# An antibody Fv against a Hibiscus peptidylprolyl isomerase

A phenylalanine on a glycine- and serine-rich loop was the landmark of this site on a peptidylprolyl isomerase from Hibiscus syriacus. Nearby lay a short helix and a hydrophobic pocket lined with aromatic residues. The structures and outcomes described here were computed by a model and have not been verified by experiment.

Target sequence: MDEEEEEDGLPTASKTEHQEEEIGDKGLKKKLIKEGEGSETPKDGDEVEVHYTGTLLDGTKFDSSRDTGTPFKFKLGRGLVIQGWDDGVETMKKGENALFTIPPELAYGESGFSPSIPPDATLQFDIELLSWTAGRSESAPVCCTIL

Starting Fv: VH: EVQLQESGPSLVKPSQTLSLTCSVTGDSILSYDWSWIRKFPGNKLEYMGYIYLFGKTYYHPSLKSRISITRDTSKNQYYLQLNSVTTEDTATYYCARGGGLYWGQGTSVTVSS VL: DIVLTQSPATLSVTPGDSVSLSCRASQSIKNYLHWYQQKSHESPRLLIKYASTLQSGIPSRFSGSGSGTDFTLSINSVETEDFGMYFCQQDSTYTYTFGGGTKLEIK

This is the structural model for those sequences.
């Protein structure tokens, strides 16, 4: 519990005042909203489960898994989601909530996505990492060692 | 310099599946929306559908029982699959990035016995 | 589907003439109307976005106007390079549609 005392007494203990940081080299930015638990993060190949809400910079919502109550799942590190998102979610702990800021170049650029997303829009995603399950591909080499 | 290039067969028999590839350079297909558009004889254009963020797809209602748009992000390619074609599917097929600025050169597909 | 009706179907003019091409929508599409040019053996070329916004590299003799259901593409002093097909296109809903086109041809 020593980390909780540091949070209580430090200027960085603000729930929403954490510094925005760049994740990877593609312009994705991450701002911690709520600390997760433990020190573990999901690994490449794990199936992660998140809730997200996507908004424009003015707060207009364009998409949310929370509206249906059904979490979004994807395999981490496989390039199946928004460019650079794998790097960002890989940094999250279980129960962590973070705000990701996505430059237009990684989203819809100068084109936008009509009618909901205007040209040159920066997008924000409020992501909550709910859980993950270990990737099955890492256990396959153990299966093959009988040879 | 975004570039798109269609590839695939120029002749397909009725009742078969038309399969086309769009190869993209200069942008990642993880960003933007990416569409298939066709031009019929007689110069009519049809927006067939598109694939967008998270790999979600939208299809024109008249085609949704026969069309599939997929992607391979490791190759930076996306694909059209149109099942059960008829001669009415004869057209020039274009791939395009959303917003209308970048188009492939188009590929002519004839559906004939 | 939102139907876009372009008129006239064919417009025959002499270089130097000024012309207007019409696009009518079956319901209001606000300003979500875009204009394309397509010459023989070429891919469509975007001219105008959002009814009136001229795209980079497009000559200033092109202009667009209108909102709601009635839209116009104007070409001031037609040049020989302008002959070809012109299409309007809407994306006010996720089902995007094109107009039937206007052929601009030399008289």
């Amino acid at each position: 519990m020593d980390e909780e005392e540091e949070e209580d007494g430090l200027p960085t203990a603000s729930k929403t005042e954490h510094q925005e940081e760049e994740i990877g080299d593609k312009g994705l930015k991450k701002k911690l909203i709520k600390e997760g638990e433990g020190s573990e993060t999901p690994k490449d190949g794990d199936e992660v489960e998140v809730h997200y809400t996507g908004t424009l910079l003015d707060g207009t919502k364009f998409d949310s898994s929370r509206d249906t109550g059904t979490p979004f799942k994807f395999k981490l590190g496989r390039g199946l989601v928004i460019q650079g998102w794998d790097d960002g979610v890989e940094t999250m702990k279980k129960g962590e909530n973070a705000l990701f800021t996505i430059p237009p170049e990684l989203a819809y650029g100068e084109s936008g996505f009509s009618p909901s997303i205007p040209p040159d829009a920066t997008l924000q995603f409020d992501i909550e990492l709910l859980s993950w399950t270990a990737g099955r591909s890492e256990s396959a080499p153990v299966c093959c060692t009988i040879l | 310099e975004v570039q798109l290039q269609e590839s695939g067969p120029s002749l397909v028999k009725p009742s078969q599946t038309l399969s086309l590839t769009c190869s993209v350079t200069g942008d990642s297909i993880l960003s933007y929306d990416w569409s298939w558009i066709r031009k019929f004889p007689g110069n009519k254009l049809e927006y067939m559908g598109y694939i967008y963020l998270f790999g979600k797809t939208y299809y024109h209602p008249s085609l949704k029982s026969r069309i599939s748009i997929t992607r391979d992000t490791s190759k930076n390619q996306y694909y059209l699959q149109l099942n059960s074609v008829t001669t009415e599917d004869t057209a020039t097929y274009y791939c395009a990035r959303g917003g209308g600025l970048y188009w492939g050169q188009g590929t002519s597909v004839t559906v004939s016995s | 589907d939102i139907v876009l009706t372009q008129s006239p179907a064919t417009l025959s003019v002499t270089p130097g003439d000024s012309v207007s091409l019409s696009c009518r929508a079956s319901q209001s599409i606000k300003n979500y109307l875009h204009w394309y040019q397509q010459k023989s053996h070429e891919s469509p070329r975007l001219l105008i976005k959002y009814a009136s916004t001229l795209q980079s590299g497009i000559p200033s003799r092109f202009s667009g106007s209108g909102s709601g259901t009635d839209f116009t593409l104007s070409i001031n002093s037609v040049e020989t390079e302008d002959f070809g097909m012109y299409f309007c296109q809407q994306d006010s809903t996720y089902t995007y549609t094109f107009g039937g086109g206007t052929k601009l041809e030399i008289k």

HC and LC mark the binder's heavy and light chains, each numbered sequentially, and residues without a chain label belong to the target.

In the starting design, HC D33, HC Y50, HC Y52 and LC Y94 surrounded the landmark, F113. HC CDR2 reached into the pocket, HC CDR1 followed the helix around L106, and LC CDR3 met S114 to S116. Each new design was made from the running best and compared with it.

## HC F54H + HC G99A

Predicted affinity fell sharply with HC F54H + HC G99A, and no reliable pose emerged. HC F54 had rested in the pocket against F72, I82, W85 and F125, while HC G99 had only grazed S111. A polar histidine may have suited the pocket poorly, or alanine may have strained CDR3. The paired changes left the cause open.

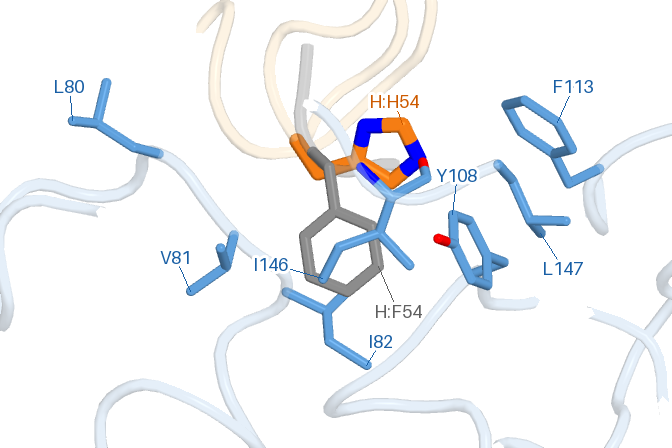
HC F54H near L80, V81, I82, Y108 and F113, with the old side chain gray, the new one orange and target residues blue. These views use one predicted model apiece and draw its polar contacts as dashes; the text follows the consensus of the predictions, so the two can differ.

## LC Y94N

LC Y94N ranked far lower and could not be placed with confidence. The CDR3 tyrosine had lain against F113, S114 and P115 and hydrogen-bonded to S116. Asparagine can form hydrogen bonds too, but probably lacked the reach and flat surface to cover this loop.

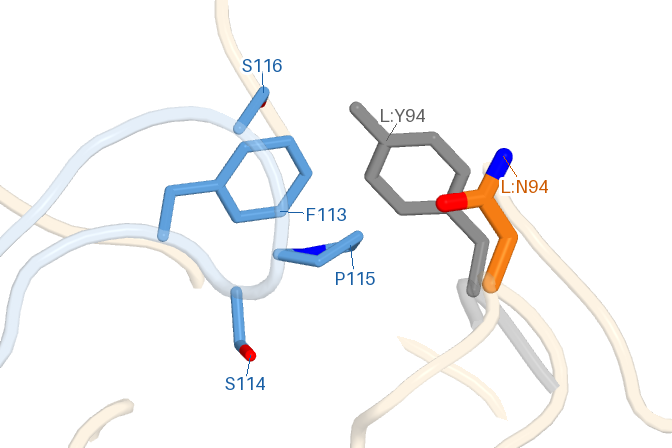
LC Y94N, laid onto the earlier pose, beside F113, S114, P115 and S116.

## HC D33L

HC D33L came out ahead in the prediction and became the running best. Both the old and new CDR1 side chains touched F113, but leucine offered the ring a nonpolar partner, probably avoiding the cost of burying a charge.

Elsewhere, HC Y32 gained a hydrogen bond to the E105 backbone and HC K56 gained one to target Y52. HC R97 and HC G98 lost their bonds to S111, which therefore seemed dispensable.

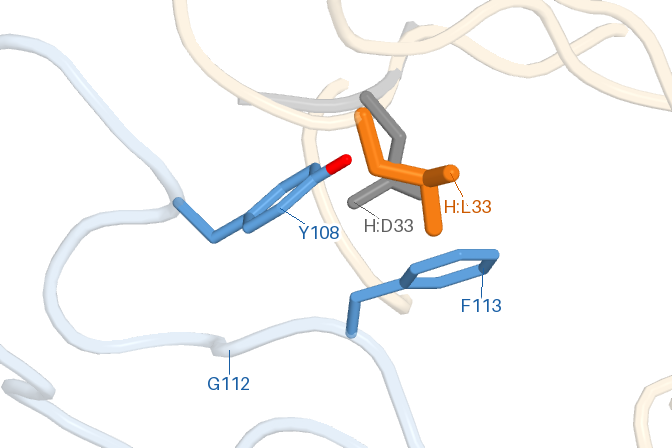
HC D33L beside Y108, G112 and F113.

## HC L30T

The ranking was essentially unchanged by HC L30T, and leucine stayed. In the running best this CDR1 residue lay against L80, whereas threonine touched V81. One modest contact apparently substituted for another.

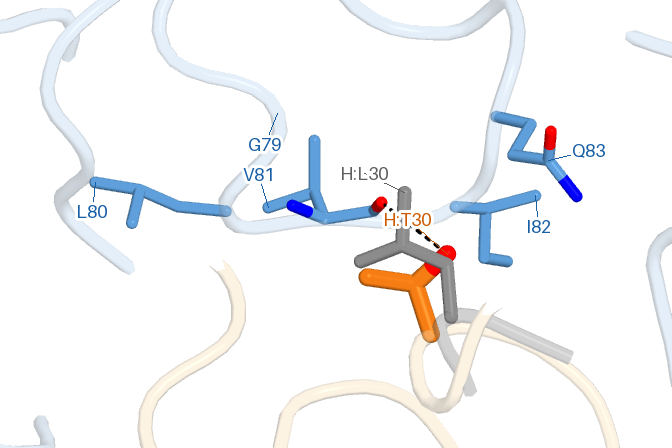
HC L30T beside the target segment from G79 to Q83.

## HC S31L + HC Y32V

With HC S31L + HC Y32V, the design fell far behind in the prediction and had no dependable pose. HC S31 had hydrogen-bonded to the backbone of E105 and L106. HC Y32 had covered E105, Y108 and G109, bonding to the E105 backbone and, through its own main chain, to A107. Neither replacement side chain could form hydrogen bonds, a plausible liability against exposed backbone, though their separate effects were unknown.

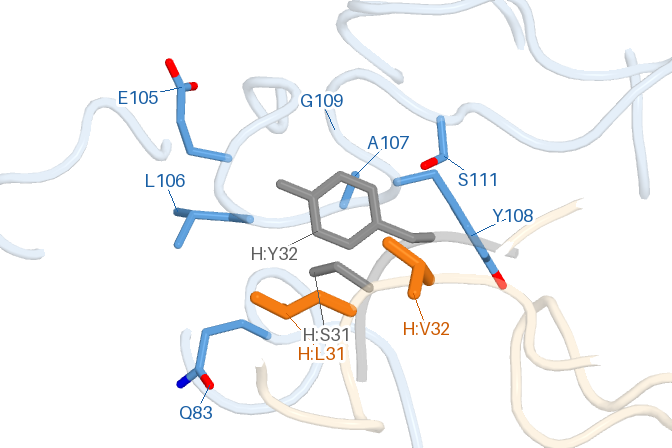
HC S31L + HC Y32V near Q83, E105 to G109, and S111.

## HC S31W

HC S31W ranked lower. Tryptophan kept contact with L106 but lost the serine's hydrogen bonds to the E105 and L106 backbone. Extra bulk seemed a poor exchange for a small, well-placed hydroxyl.

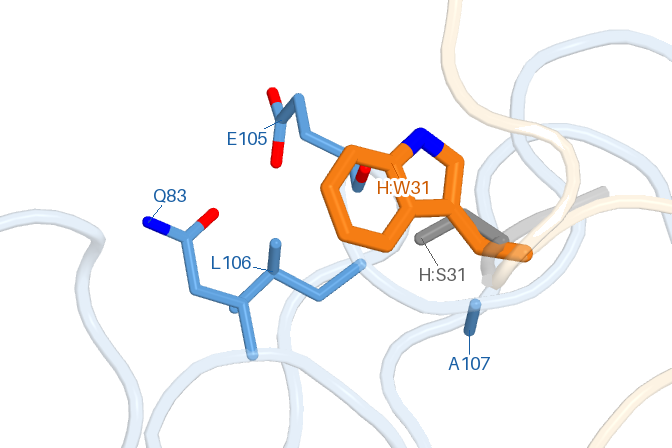
HC S31W beside Q83, E105, L106 and A107.

## HC Y50H

A steep fall in predicted affinity followed HC Y50H, leaving no trustworthy pose. This CDR2 tyrosine had formed part of the wall around F113. Histidine, although aromatic, is smaller and more polar, and may have left that wall incomplete.

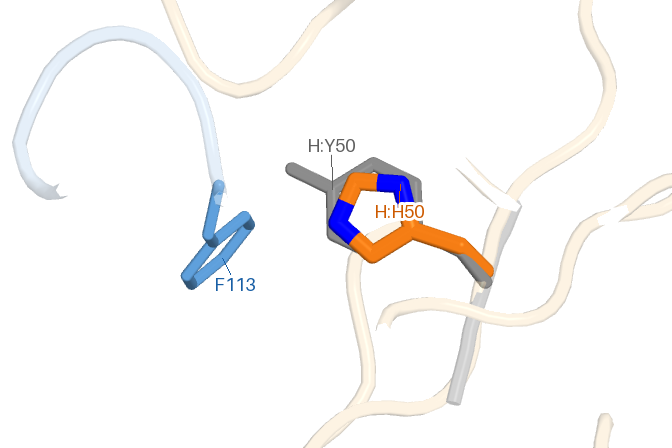
HC Y50H, laid onto the earlier pose, beside F113.

## HC L53F

HC L53F ranked much lower. The CDR2 leucine had fitted against I82, A107 and Y108. Phenylalanine kept I82 and Y108, gave up A107, reached F125 and made a main-chain hydrogen bond to Y108, while HC F54 gained contact with target Y52.

However, HC S31 lost its hold on L106, and HC Y32 lost its bond to E105. The larger ring may have gained pocket contacts at the expense of CDR1's fit against the helix.

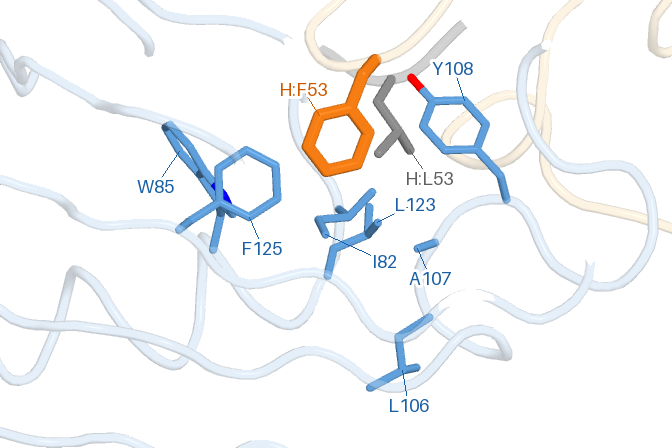
HC L53F among I82, W85, L106, A107, Y108, L123 and F125.

## HC Y52P

The prediction put HC Y52P far behind, with no convincing pose. The tyrosine had touched both Y108 and F113. Proline removed that aromatic bridge and restricted the backbone, so it may also have distorted the CDR2 turn that carried HC L53 and HC F54.

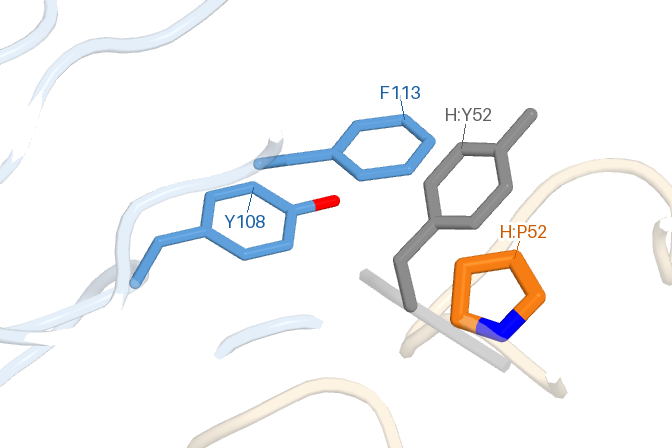
HC Y52P beside Y108 and F113.

## HC L30T + HC L101V

HC L30T + HC L101V ranked about level with the running best and was not kept. Threonine again exchanged L80 for V81. In CDR3, HC L101 had leaned on E110, whereas the shorter valine only brushed E110 and S111. Since HC L30T alone had been neutral, the leucine's contact with E110 probably contributed little.

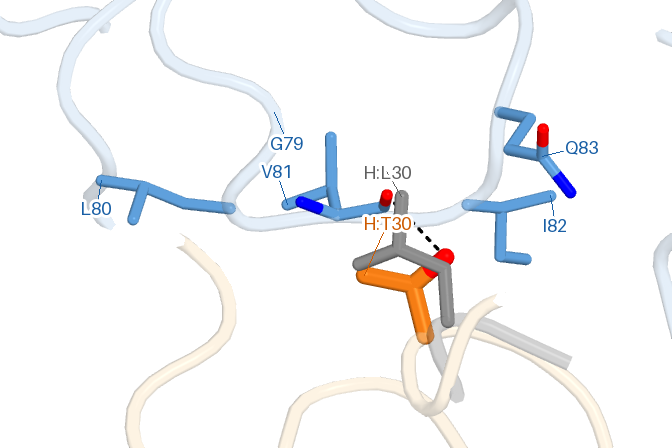
HC L30T beside G79, L80, V81, I82 and Q83.

## HC F54Y + HC K56S

Predicted affinity dropped steeply for HC F54Y + HC K56S, and the pose became uncertain. HC F54 had nestled among F72, V81, I82, W85 and F125, while HC K56 had formed a salt bridge with D63 and a hydrogen bond to target Y52. Tyrosine would bring a hydroxyl into hydrophobic surroundings, and serine could not replace lysine's charge or reach. Either change could have been responsible.

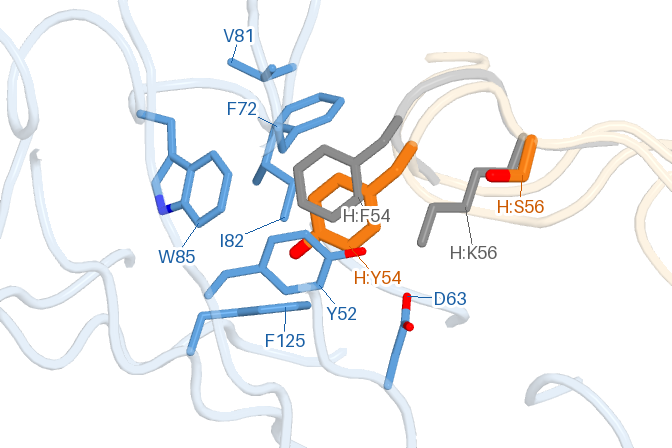
HC F54Y + HC K56S, laid onto the earlier pose, near target Y52, D63, F72, V81, I82, W85 and F125.

## LC S92A

LC S92A made no appreciable difference to the ranking, so serine remained. Both side chains at this CDR3 position scarcely reached P115, suggesting that the hydroxyl did little for the interface.

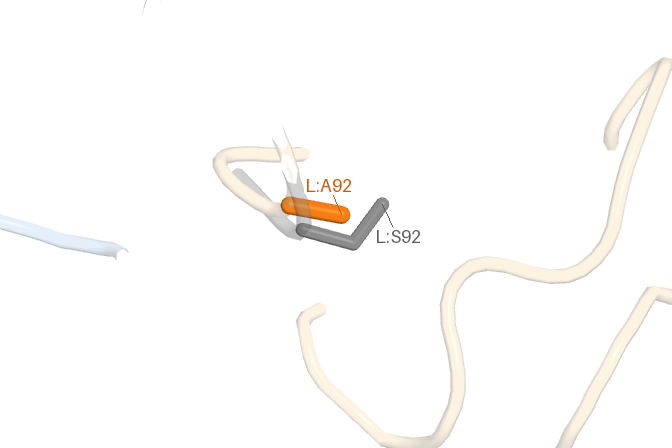
LC S92A, with no target residue close enough to be drawn.

## HC Y102L

HC Y102L came out far behind in the prediction. The CDR3 tyrosine had only skimmed E110, and leucine made no consistent target contact. Yet the pose shifted: HC F54 gained contact with target Y52, HC S31 lost its hold on L106, and HC Y32 lost its bond to E105. The slight direct contact did not explain so large an effect, and the tyrosine may instead have supported the binder's own loops.

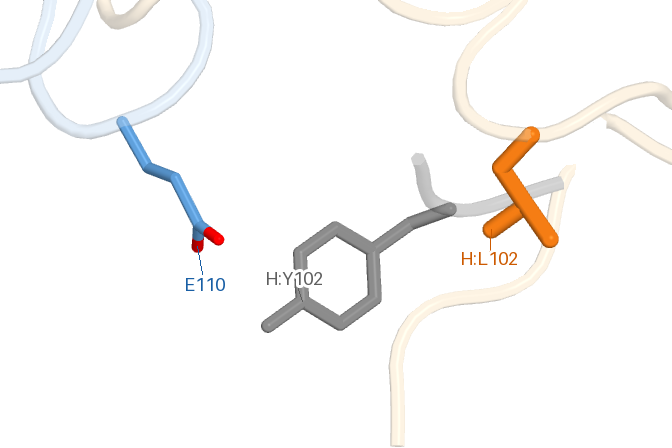
HC Y102L near E110.

## HC Y32N

Predicted affinity fell heavily with HC Y32N. Asparagine preserved the main-chain bond to A107 and contact with Y108, and added a hydrogen bond to S111, but lost E105 and G109. HC R97 gained a salt bridge with E110, while HC S31 lost its bond to L106 and HC F54 lost contact with I82. The new polar contacts apparently could not replace a ring spanning the end of the helix.

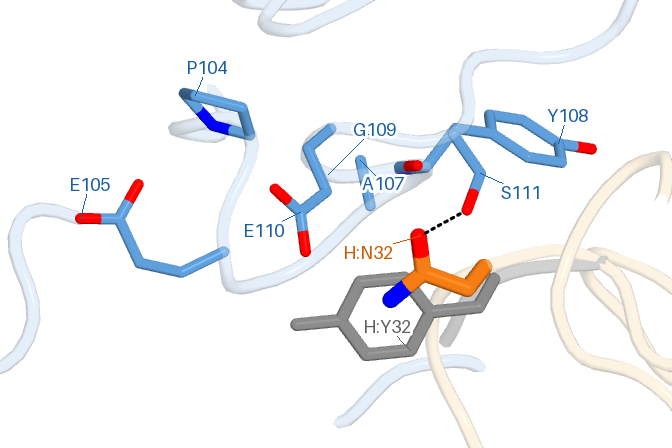
HC Y32N near P104, E105 and A107 to S111.

## HC G98N + LC K49Y

The design carrying HC G98N + LC K49Y ranked far lower and gave no credible pose. HC G98 in CDR3 had made only glancing contact with S111, and the framework residue LC K49 had hydrogen-bonded to the E110 backbone. Asparagine may have crowded a tight spot, or tyrosine may have disrupted the lysine's polar contact. Neither change was tested alone.

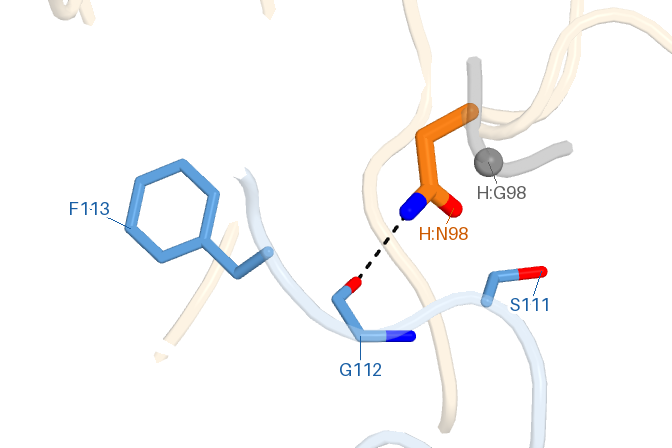
HC G98N beside S111, G112 and F113.

## HC L101Y + LC D91H

HC L101Y + LC D91H ranked higher and became the running best. Tyrosine extended the HC CDR3 contact from E110 to include S111. In LC CDR3, histidine preserved the aspartate's packing and its main-chain and side-chain hydrogen bonds with S114. Broader coverage of the loop, or removal of a negative charge facing an acidic target, could have helped, but the credit could not be divided.

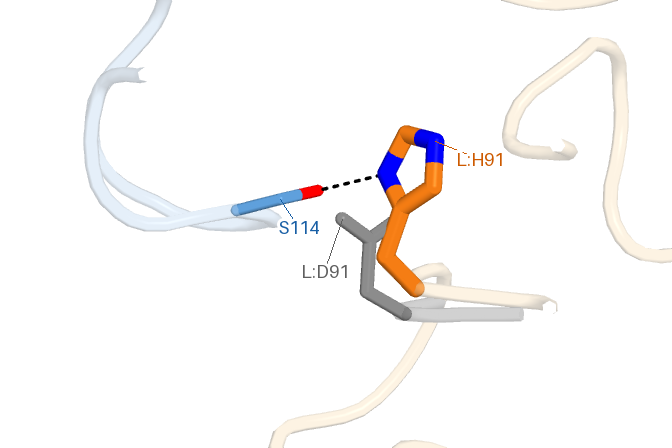
LC D91H beside S114.

## The final design

The best design overall carried HC D33L + HC L101Y + LC D91H. It ranked far higher than the starting Fv, and its interface was predicted with confidence.

Final Fv: VH: EVQLQESGPSLVKPSQTLSLTCSVTGDSILSYLWSWIRKFPGNKLEYMGYIYLFGKTYYHPSLKSRISITRDTSKNQYYLQLNSVTTEDTATYYCARGGGYYWGQGTSVTVSS VL: DIVLTQSPATLSVTPGDSVSLSCRASQSIKNYLHWYQQKSHESPRLLIKYASTLQSGIPSRFSGSGSGTDFTLSINSVETEDFGMYFCQQHSTYTYTFGGGTKLEIK

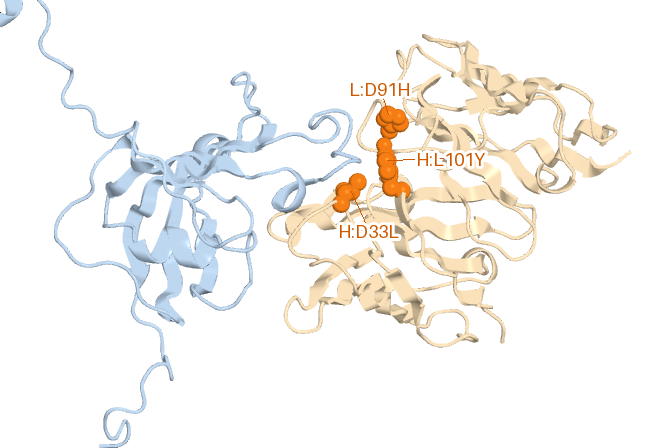
The final complex, with the target pale blue, the binder pale orange and side chains that differ from the start as orange spheres.

## What this target wants from a binder

The predictions favored a hydrophobic enclosure for F113, with leucine at HC 33 and tyrosines at HC 50, HC 52 and LC 94. At the pocket, the favored arrangement was leucine at HC 53, phenylalanine at HC 54 and lysine at HC 56 facing D63, although the latter two were changed only in pairs.

Along the helix, the model preferred a small hydroxyl at HC 31 and tyrosine at HC 32, both bonding to target backbone. HC Y101 and LC H91 were favored together along the loop from E110 to S114, while HC 30 and LC 92 tolerated the smaller side chains tried.

The predictions argued against a negative charge beside F113, extra bulk at HC 31 or HC 53, and smaller replacements for the interface tyrosines, including the peripheral HC Y102. Above all, they disfavored changes that loosened HC CDR1's hold on the helix, even when new contacts formed elsewhere.